The target is a pyridoxamine 5'-phosphate oxidase family protein from Amycolatopsis alkalitolerans, possibly a single domain of it.

Target sequence: MLDQSGLEILSRDECLTLLATGRVGRIVFTAGGLPAVEPVKFVCERGALWFPAQTGTDLLGAAEDGVVAFEADEFDAGLSGGWWVTVLGRAVVAEGCDLPRRRPDLSWPEFAEDAQCVRLPIEVVSGRRVKR

The site lies mostly on beta strands, with a few adjoining loops, and mixes hydrophobic, polar and charged side chains. The binder is a 68-residue minibinder that meets it with two helices and the loop between them.

Starting design: RSKAEDLLLVLAVVAARMYATGDFDDRLQRAISDLARRELRRLGYDNFRVRFTLPGGAVFEITVRRRR

Predicted complex (target, then binder):
Amino acid sequence: MLDQSGLEILSRDECLTLLATGRVGRIVFTAGGLPAVEPVKFVCERGALWFPAQTGTDLLGAAEDGVVAFEADEFDAGLSGGWWVTVLGRAVVAEGCDLPRRRPDLSWPEFAEDAQCVRLPIEVVSGRRVKR
Amino acid sequence: RSKAEDLLLVLAVVAARMYATGDFDDRLQRAISDLARRELRRLGYDNFRVRFTLPGGAVFEITVRRRR
Repeated sequence: MLDQSGLEILSRDECLTLLATGRVGRIVFTAGGLPAVEPVKFVCERGALWFPAQTGTDLLGAAEDGVVAFEADEFDAGLSGGWWVTVLGRAVVAEGCDLPRRRPDLSWPEFAEDAQCVRLPIEVVSGRRVKR
Repeated sequence: RSKAEDLLLVLAVVAARMYATGDFDDRLQRAISDLARRELRRLGYDNFRVRFTLPGGAVFEITVRRRR
């Protein structure tokens, strides 16, 4: 199905498949009464996004038990193809963070510090893909 | 700032962005409304109406009522 601009409208399953290939996204949250945006590395598994948040940061404060948004995208080198996906959900701190073990192919310097693992269930999802 | 205000700000930002890119259809509006209602009720709010005014004057509205 296409939108008005000819972009492919993605199903939930297509969004999840694309998120599983992604590595960096952005969390949108509220800090001090203002919108804030912070890049995070993430893993998409079991219908949720998982990412580190440092102890003592506004990101962790928002993600301990609050609704945040997440967005990820990827485009090819020529910018002729790509996708973006937006997620909303209520984030929680996850016990026993295993991100370095689950994705040892990614660098996780955050966990050499006082980072917590946040789980963001993919409750609302929407995405677009550039039709070739 | 209350948790409800923080919630509504995130929802407003995301709704505005989705509207601007053509992503904000009826299905997505209902999903965001359902999420907002659940979270506002969880925070103890009822009998309220939240209105987001989008670029071009479009309106997205959420209504929550007290459960009896």

All structures and binding changes described here are computational predictions, not experimental observations. Each design is built from, and compared with, the current lead, which at first is the starting design.

## Design 1: Asp6Asn and Asp23Ser

Against the current lead, the predicted outcome for Asp6Asn with Asp23Ser is a loss of binding. In the first helix, Asn6 keeps the aspartate's packing and backbone hydrogen bond with target Thr30. In the loop, Ser23 gives up a salt bridge to target Arg128 and only grazes that residue and Ser126. Binder Arg17 also loses its hydrogen bond to target Thr86. The weaker loop contact is a plausible cause, though neither mutation is tested alone.

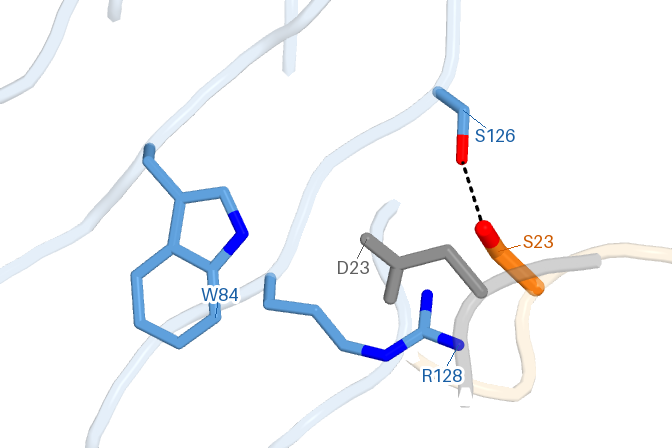
Asp23Ser near target Trp84, Ser126 and Arg128, with the old side chain in gray, the new one in orange and target residues in blue. Only one of the repeated predictions is pictured each time, with dashes for its possible hydrogen bonds; the text counts only contacts that most of the models share.

## Design 2: Arg27Ile

Relative to the current lead, Arg27Ile is predicted to strongly disfavor complex formation. Neither side chain at this second-helix position makes a lasting contact with the target, so the contacts do not explain the result.

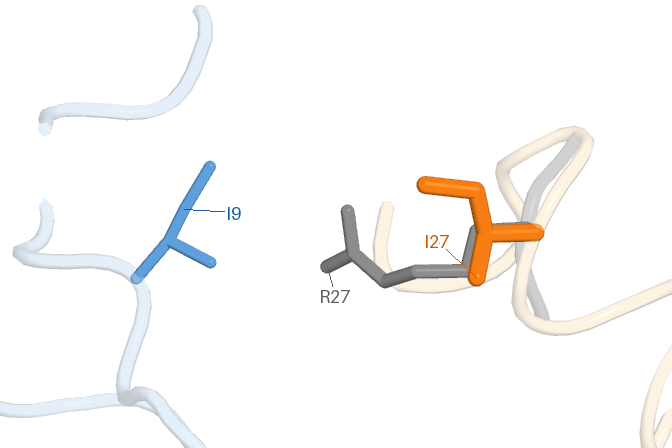
Arg27Ile, shown with target Ile9.

## Design 3: Val10Gln

The computed outcome of Val10Gln is a large loss of binding. Val10, in the first helix, rests against target Phe29 and Val68, and with glutamine there the complex cannot be modelled with confidence. A longer, polar side chain probably suits this nonpolar contact poorly, since burying an amide without hydrogen-bond partners is costly.

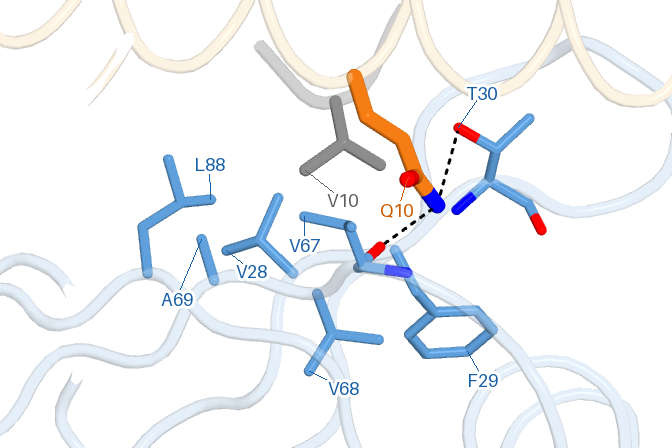
Val10Gln among target Val28, Phe29, Thr30, Val67, Val68, Ala69 and Leu88.

## Design 4: Arg38His

Arg38His is expected to make the binder less potent at binding the target. From the second helix, Arg38 forms a salt bridge with target Glu123, despite lying near the like-charged target Arg90. Histidine, shorter and mostly neutral, holds on to neither. The salt bridge appears to be worth more than the repulsion costs.

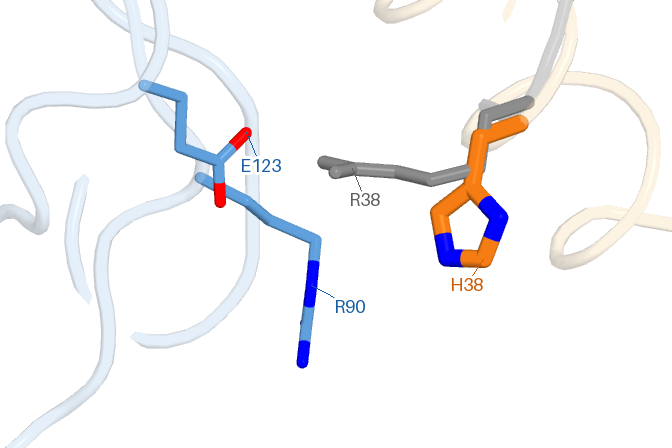
Arg38His beside target Arg90 and Glu123.

## Design 5: Val10Ala and Met18Ala

For Val10Ala with Met18Ala, the prediction is a large loss against the current lead. Ala10 touches target Val67, Val68 and Ala69 but no longer Phe29, while Ala18 loses the methionine's contact with target Thr86. The first helix seems to settle differently: binder Thr21 gains contacts with target Trp84 and Arg128, but binder Leu9 and Leu11 leave target Leu34 and Leu88, respectively. Lost hydrophobic bulk is a likely cause, though the blame cannot be divided between the mutations.

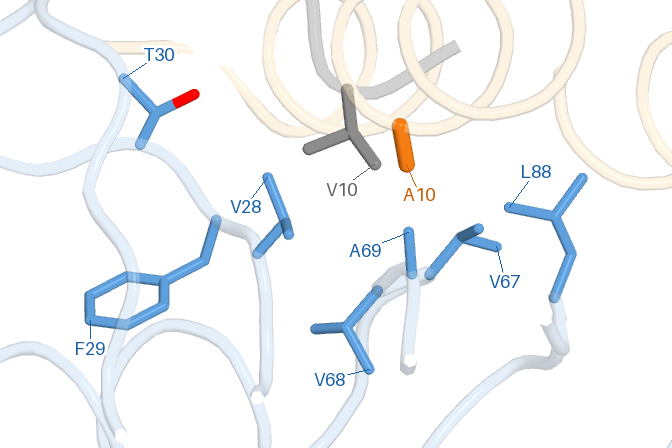
Val10Ala, with target Phe29, Val67, Val68, Ala69 and their neighbors.

## Design 6: Leu11Lys

In the model, Leu11Lys weighs heavily against complex formation. Leu11, in the first helix, lies against target Leu88, and the lysine variant has no reliable placement on the target. A charge brought up to this hydrophobic patch would have to shed water with little in return, which may explain the result.

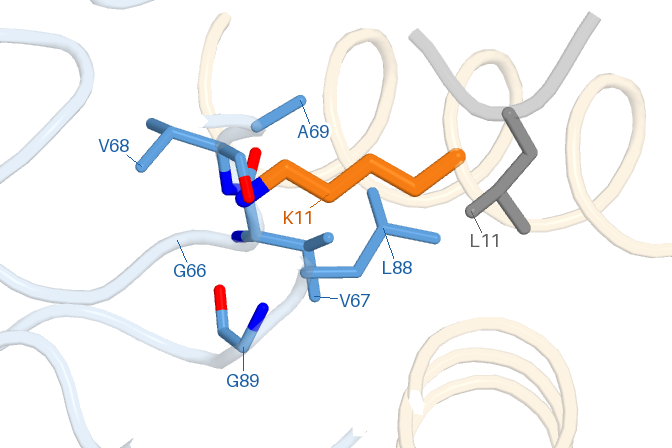
Leu11Lys laid onto the earlier design's pose, near target Val67, Val68, Ala69 and Leu88.

## Design 7: Asp23Gln and Leu28Ile

The predicted outcome of Asp23Gln with Leu28Ile is a gain in binding. Gln23 trades the salt bridge with target Arg128 for hydrogen bonds to the side chain and backbone of target Ser126, while still leaning on Arg128. It also removes a negative charge from near target Asp3. Ile28, in the second helix, touches target Ser126 as leucine did. Binder Arg17 again loses its hydrogen bond to target Thr86, so that bond seems dispensable.

The new loop bonds offer an explanation, but the credit belongs to the pair. Both mutations are carried forward as the current lead.

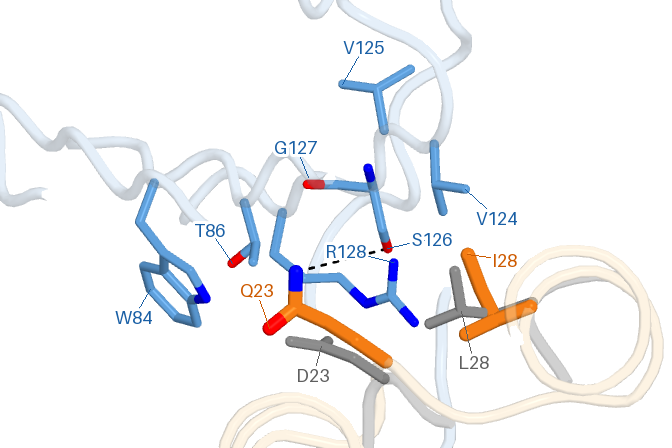
Asp23Gln and Leu28Ile, with target Trp84, Thr86 and the stretch from Val124 to Arg128.

## Design 8: Glu39Lys

Glu39Lys is predicted to leave the binder far less potent at binding. Glu39, in the second helix, touches target Val67 and forms a salt bridge with target Arg90. With lysine, the model finds no dependable bound arrangement. Reversing the charge probably turns attraction into repulsion, in a spot where binder Arg38 and Arg42 already add positive charge.

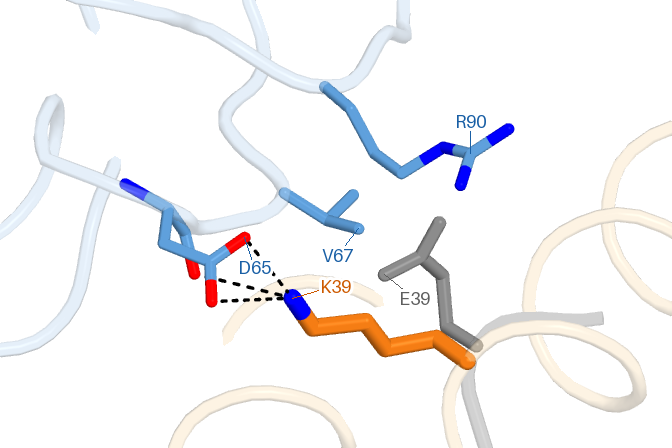
Glu39Lys near target Asp65, Val67 and Arg90.

## Design 9: Arg1Met

Compared with the current lead, the computed result for Arg1Met is a wash. Both side chains touch target Gly33 from the binder's N-terminus, which suggests that this peripheral contact does not depend on charge. The mutation is not kept.

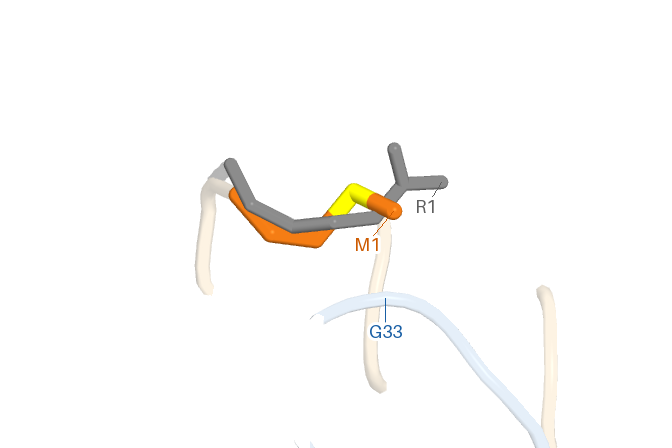
Arg1Met next to target Gly33.

## Design 10: Met18Phe and Gln23Asn

Together, Met18Phe and Gln23Asn are predicted to strongly disfavor the complex. Phe18 keeps the contact with target Thr86 and reaches Ser126. Asn23 hydrogen-bonds to target Ser126 and Arg128 but lacks the glutamine's bond to the Ser126 backbone. In the second helix, binder Ile32 loses target Leu88 as binder Leu35 gains it. The rigid ring may crowd the loop, but this design alone cannot separate the mutations.

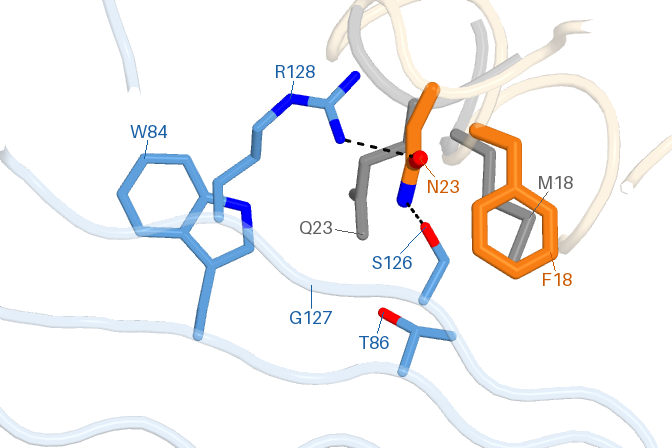
Gln23Asn and Met18Phe, with target Trp84, Thr86, Ser126, Gly127 and Arg128.

## Design 11: Gln23Asn

On its own, Gln23Asn brings a predicted gain in binding. The shorter amide nestles against target Trp84 and the stretch from Ser126 to Arg128. It keeps the glutamine's hydrogen bonds to Ser126 and adds bonds to the Gly127 backbone and to Arg128. Binder Thr21 gains a backbone hydrogen bond with target Trp84, binder Asp25 a salt bridge with target Arg128, and binder Val14 a contact with target Val28. These apparently outweigh losses elsewhere, including the salt bridge from binder Arg42 to target Asp65.

Asparagine seems to seat the loop more snugly, and this design becomes the current lead. Since it differs from design 10 only at position 18, Met18Phe accounts for that earlier loss.

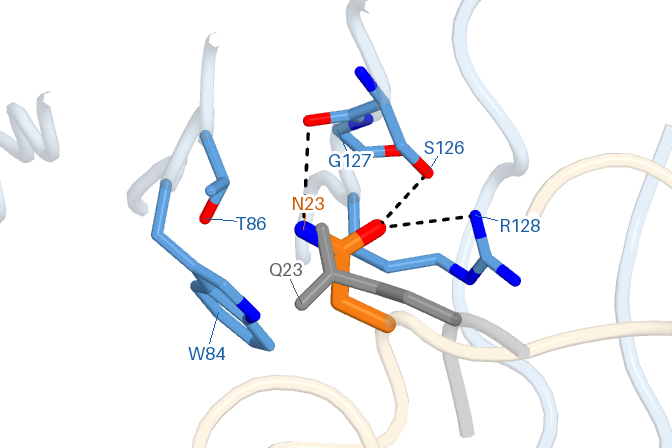
Gln23Asn, with target Trp84, Thr86, Ser126, Gly127 and Arg128.

## Design 12: Met18Phe and Ala31Arg

Met18Phe with Ala31Arg renders the binder much less potent in the prediction. Phe18 spreads from target Thr86 onto Val124 and Ser126. Arg31, in the second helix, keeps the alanine's contact with target Val124 and hydrogen-bonds to the backbone of target Glu123, but comes near the like-charged target Arg12. The recently gained contacts of binder Val14 with target Val28 and binder Thr21 with target Trp84 disappear. Phenylalanine is again the suspect, leaving the arginine's own effect unknown.

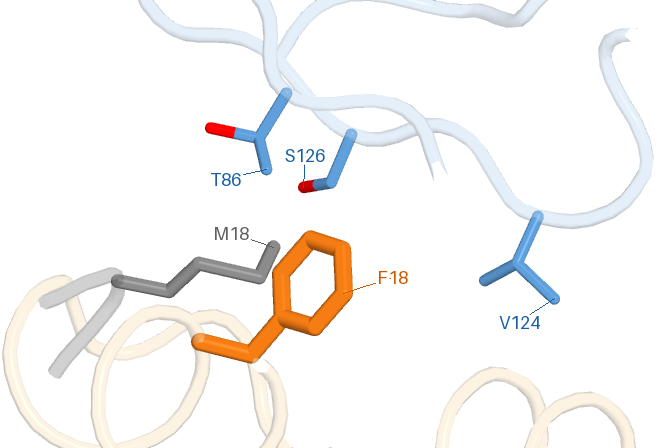
Met18Phe beside target Thr86, Val124 and Ser126.

## Design 13: Leu35Phe

Set against the current lead, Leu35Phe comes out as a predicted loss. Leu35, in the second helix, touches target Val67, and the ring extends this to Leu88, Gly89, Glu123 and Val124. Binder Lys3 gains hydrogen bonds to the target backbone, but binder Val14 leaves target Val28, and binder Arg27 loses a bond that the lead makes to the backbone of target Val125. The extra bulk may shift the helices, so that wider local contact comes at the expense of overall fit.

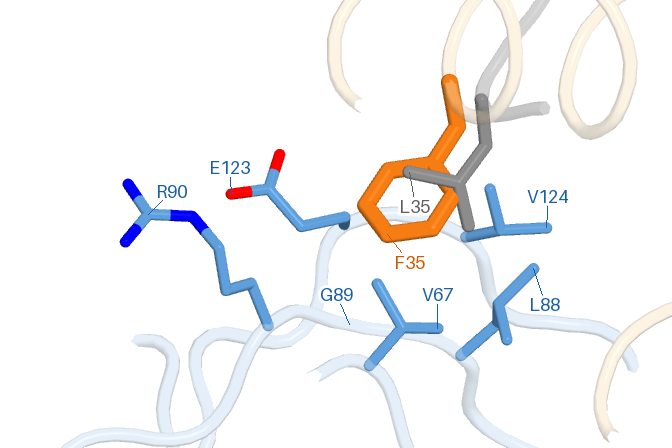
Leu35Phe among target Val67, Leu88, Gly89, Arg90, Glu123 and Val124.

## Design 14: Val13Leu

By computation, Val13Leu strongly disfavors complex formation relative to the current lead. Both residues meet target Pro35 from the first helix. With leucine, however, binder Leu9 loses Pro35, Val14 loses target Val28, and Thr21 loses its bond to target Trp84. A restored salt bridge from binder Arg42 to target Asp65 does not compensate. The longer side chain may prop the helix away from the surface.

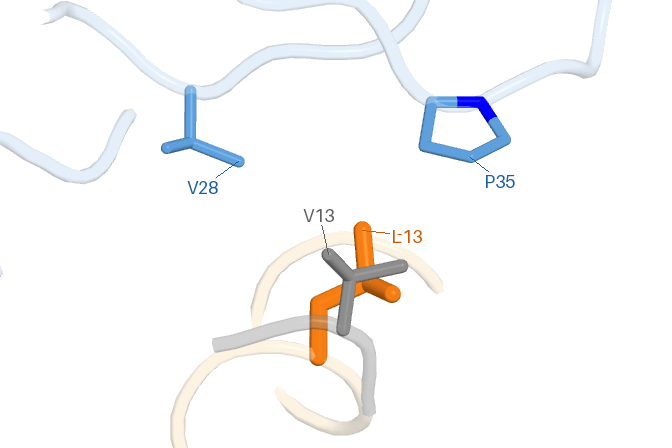
Val13Leu near target Val28 and Pro35.

## Design 15: Val10Ile and Leu11Val

The expected outcome of Val10Ile with Leu11Val is a loss of binding. Ile10 adds target Val28 to the valine's contacts with Phe29, Thr30 and Val68. Leu11 only brushes target Val67 and Leu88 in this lead, and Val11 falls out of reach. Binder Val14 loses target Val28, while binder Thr21 and Asn23 lose contacts with target Trp84. Even conservative swaps appear to disturb the helix's seating, though either could be responsible.

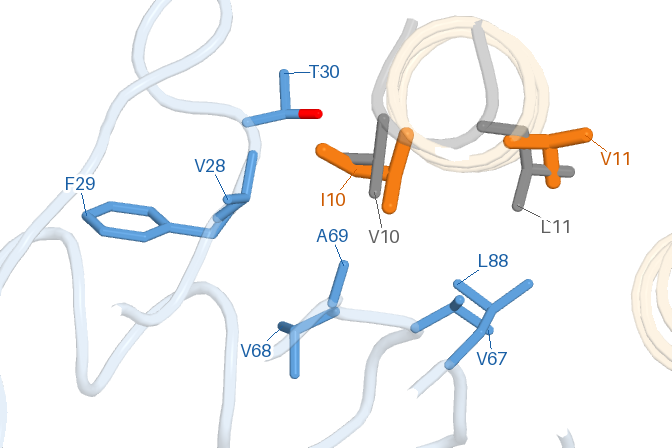
Val10Ile and Leu11Val, with target Val28 to Thr30, Val67 to Ala69, and Leu88.

## Design 16: Arg42Glu

Arg42Glu is predicted to make the binder neither more nor less potent. Arg42, in the second helix, lies against the like-charged target Arg90, and glutamate forms a salt bridge there instead, while binder Leu35 loses target Val67. That lost packing may offset the gain, or the bridge may add little because binder Glu39 already pairs with Arg90. The lead keeps its arginine.

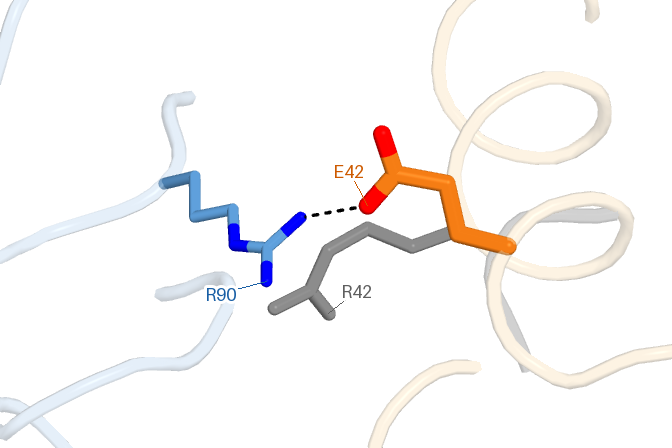
Arg42Glu beside target Arg90.

## Design 17: Val14Ala and Asp25Glu

Judged against the current lead, Val14Ala with Asp25Glu gives a large predicted loss. In the first helix, Val14 touches target Val28, Ala69 and Leu88, whereas alanine reaches only Leu88. In the loop, Glu25 keeps the aspartate's charge but not its salt bridge with target Arg128. Binder Asn23 also loses its contact with target Trp84 and its hydrogen bonds to Ser126. Both hydrophobic packing and the loop network suffer, and either mutation could contribute.

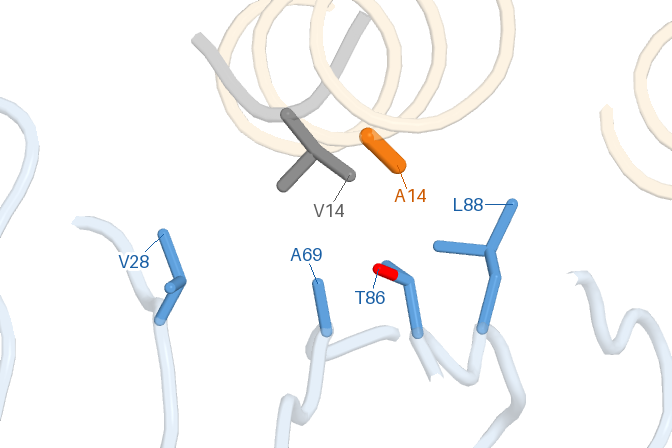
Val14Ala among target Val28, Ala69, Thr86 and Leu88.

## What the target wants

The best design overall is design 11, which differs from the start by Asp23Asn and Leu28Ile. It is predicted to bind far better than the starting design, and its interface is modelled with confidence.

Final design: RSKAEDLLLVLAVVAARMYATGNFDDRIQRAISDLARRELRRLGYDNFRVRFTLPGGAVFEITVRRRR

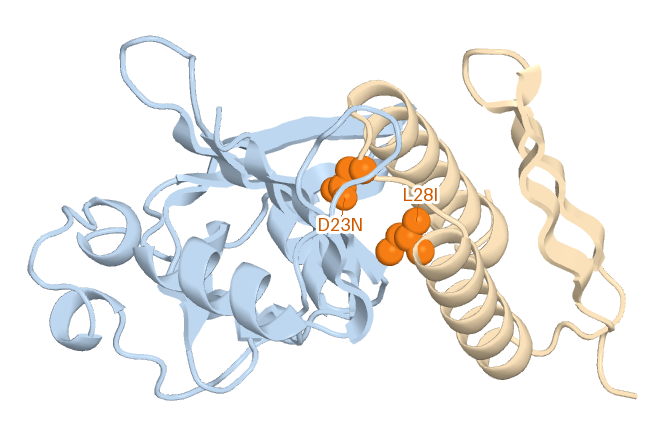
The whole final complex, with the target in pale blue, the binder in pale orange and the side chains that differ from the start as orange spheres.

The predictions favor closely fitted aliphatic side chains on the binder's first helix: Val10 against target Phe29 and Val68, Val13 against Pro35, Val14 against Val28, Ala69 and Leu88, and a flexible Met18 against Thr86. They also favor keeping binder Leu11. The evidence for Val14 comes only from a paired mutation.

In the loop, they favor a short, neutral amide at binder position 23, bonding to target Ser126, Gly127 and Arg128, with binder Asp25 also paired to Arg128. On the second helix, binder Ile28, Ala31, Ile32 and Leu35 cover target Val124, Leu88 and Val67, although Ile28's own contribution is never isolated. Beside them, the model prefers a positive Arg38 facing target Glu123 and a negative Glu39 facing target Arg90. Binder Arg27 is worth keeping for reasons that remain unclear, while positions 1 and 42 tolerate the substitutions tried.

The predictions argue against polar or charged side chains at binder positions 10 and 11, a positive charge at 39, and added bulk at 13, 18 or 35. A side chain that touches more of the target is not necessarily better, as it can unseat contacts elsewhere.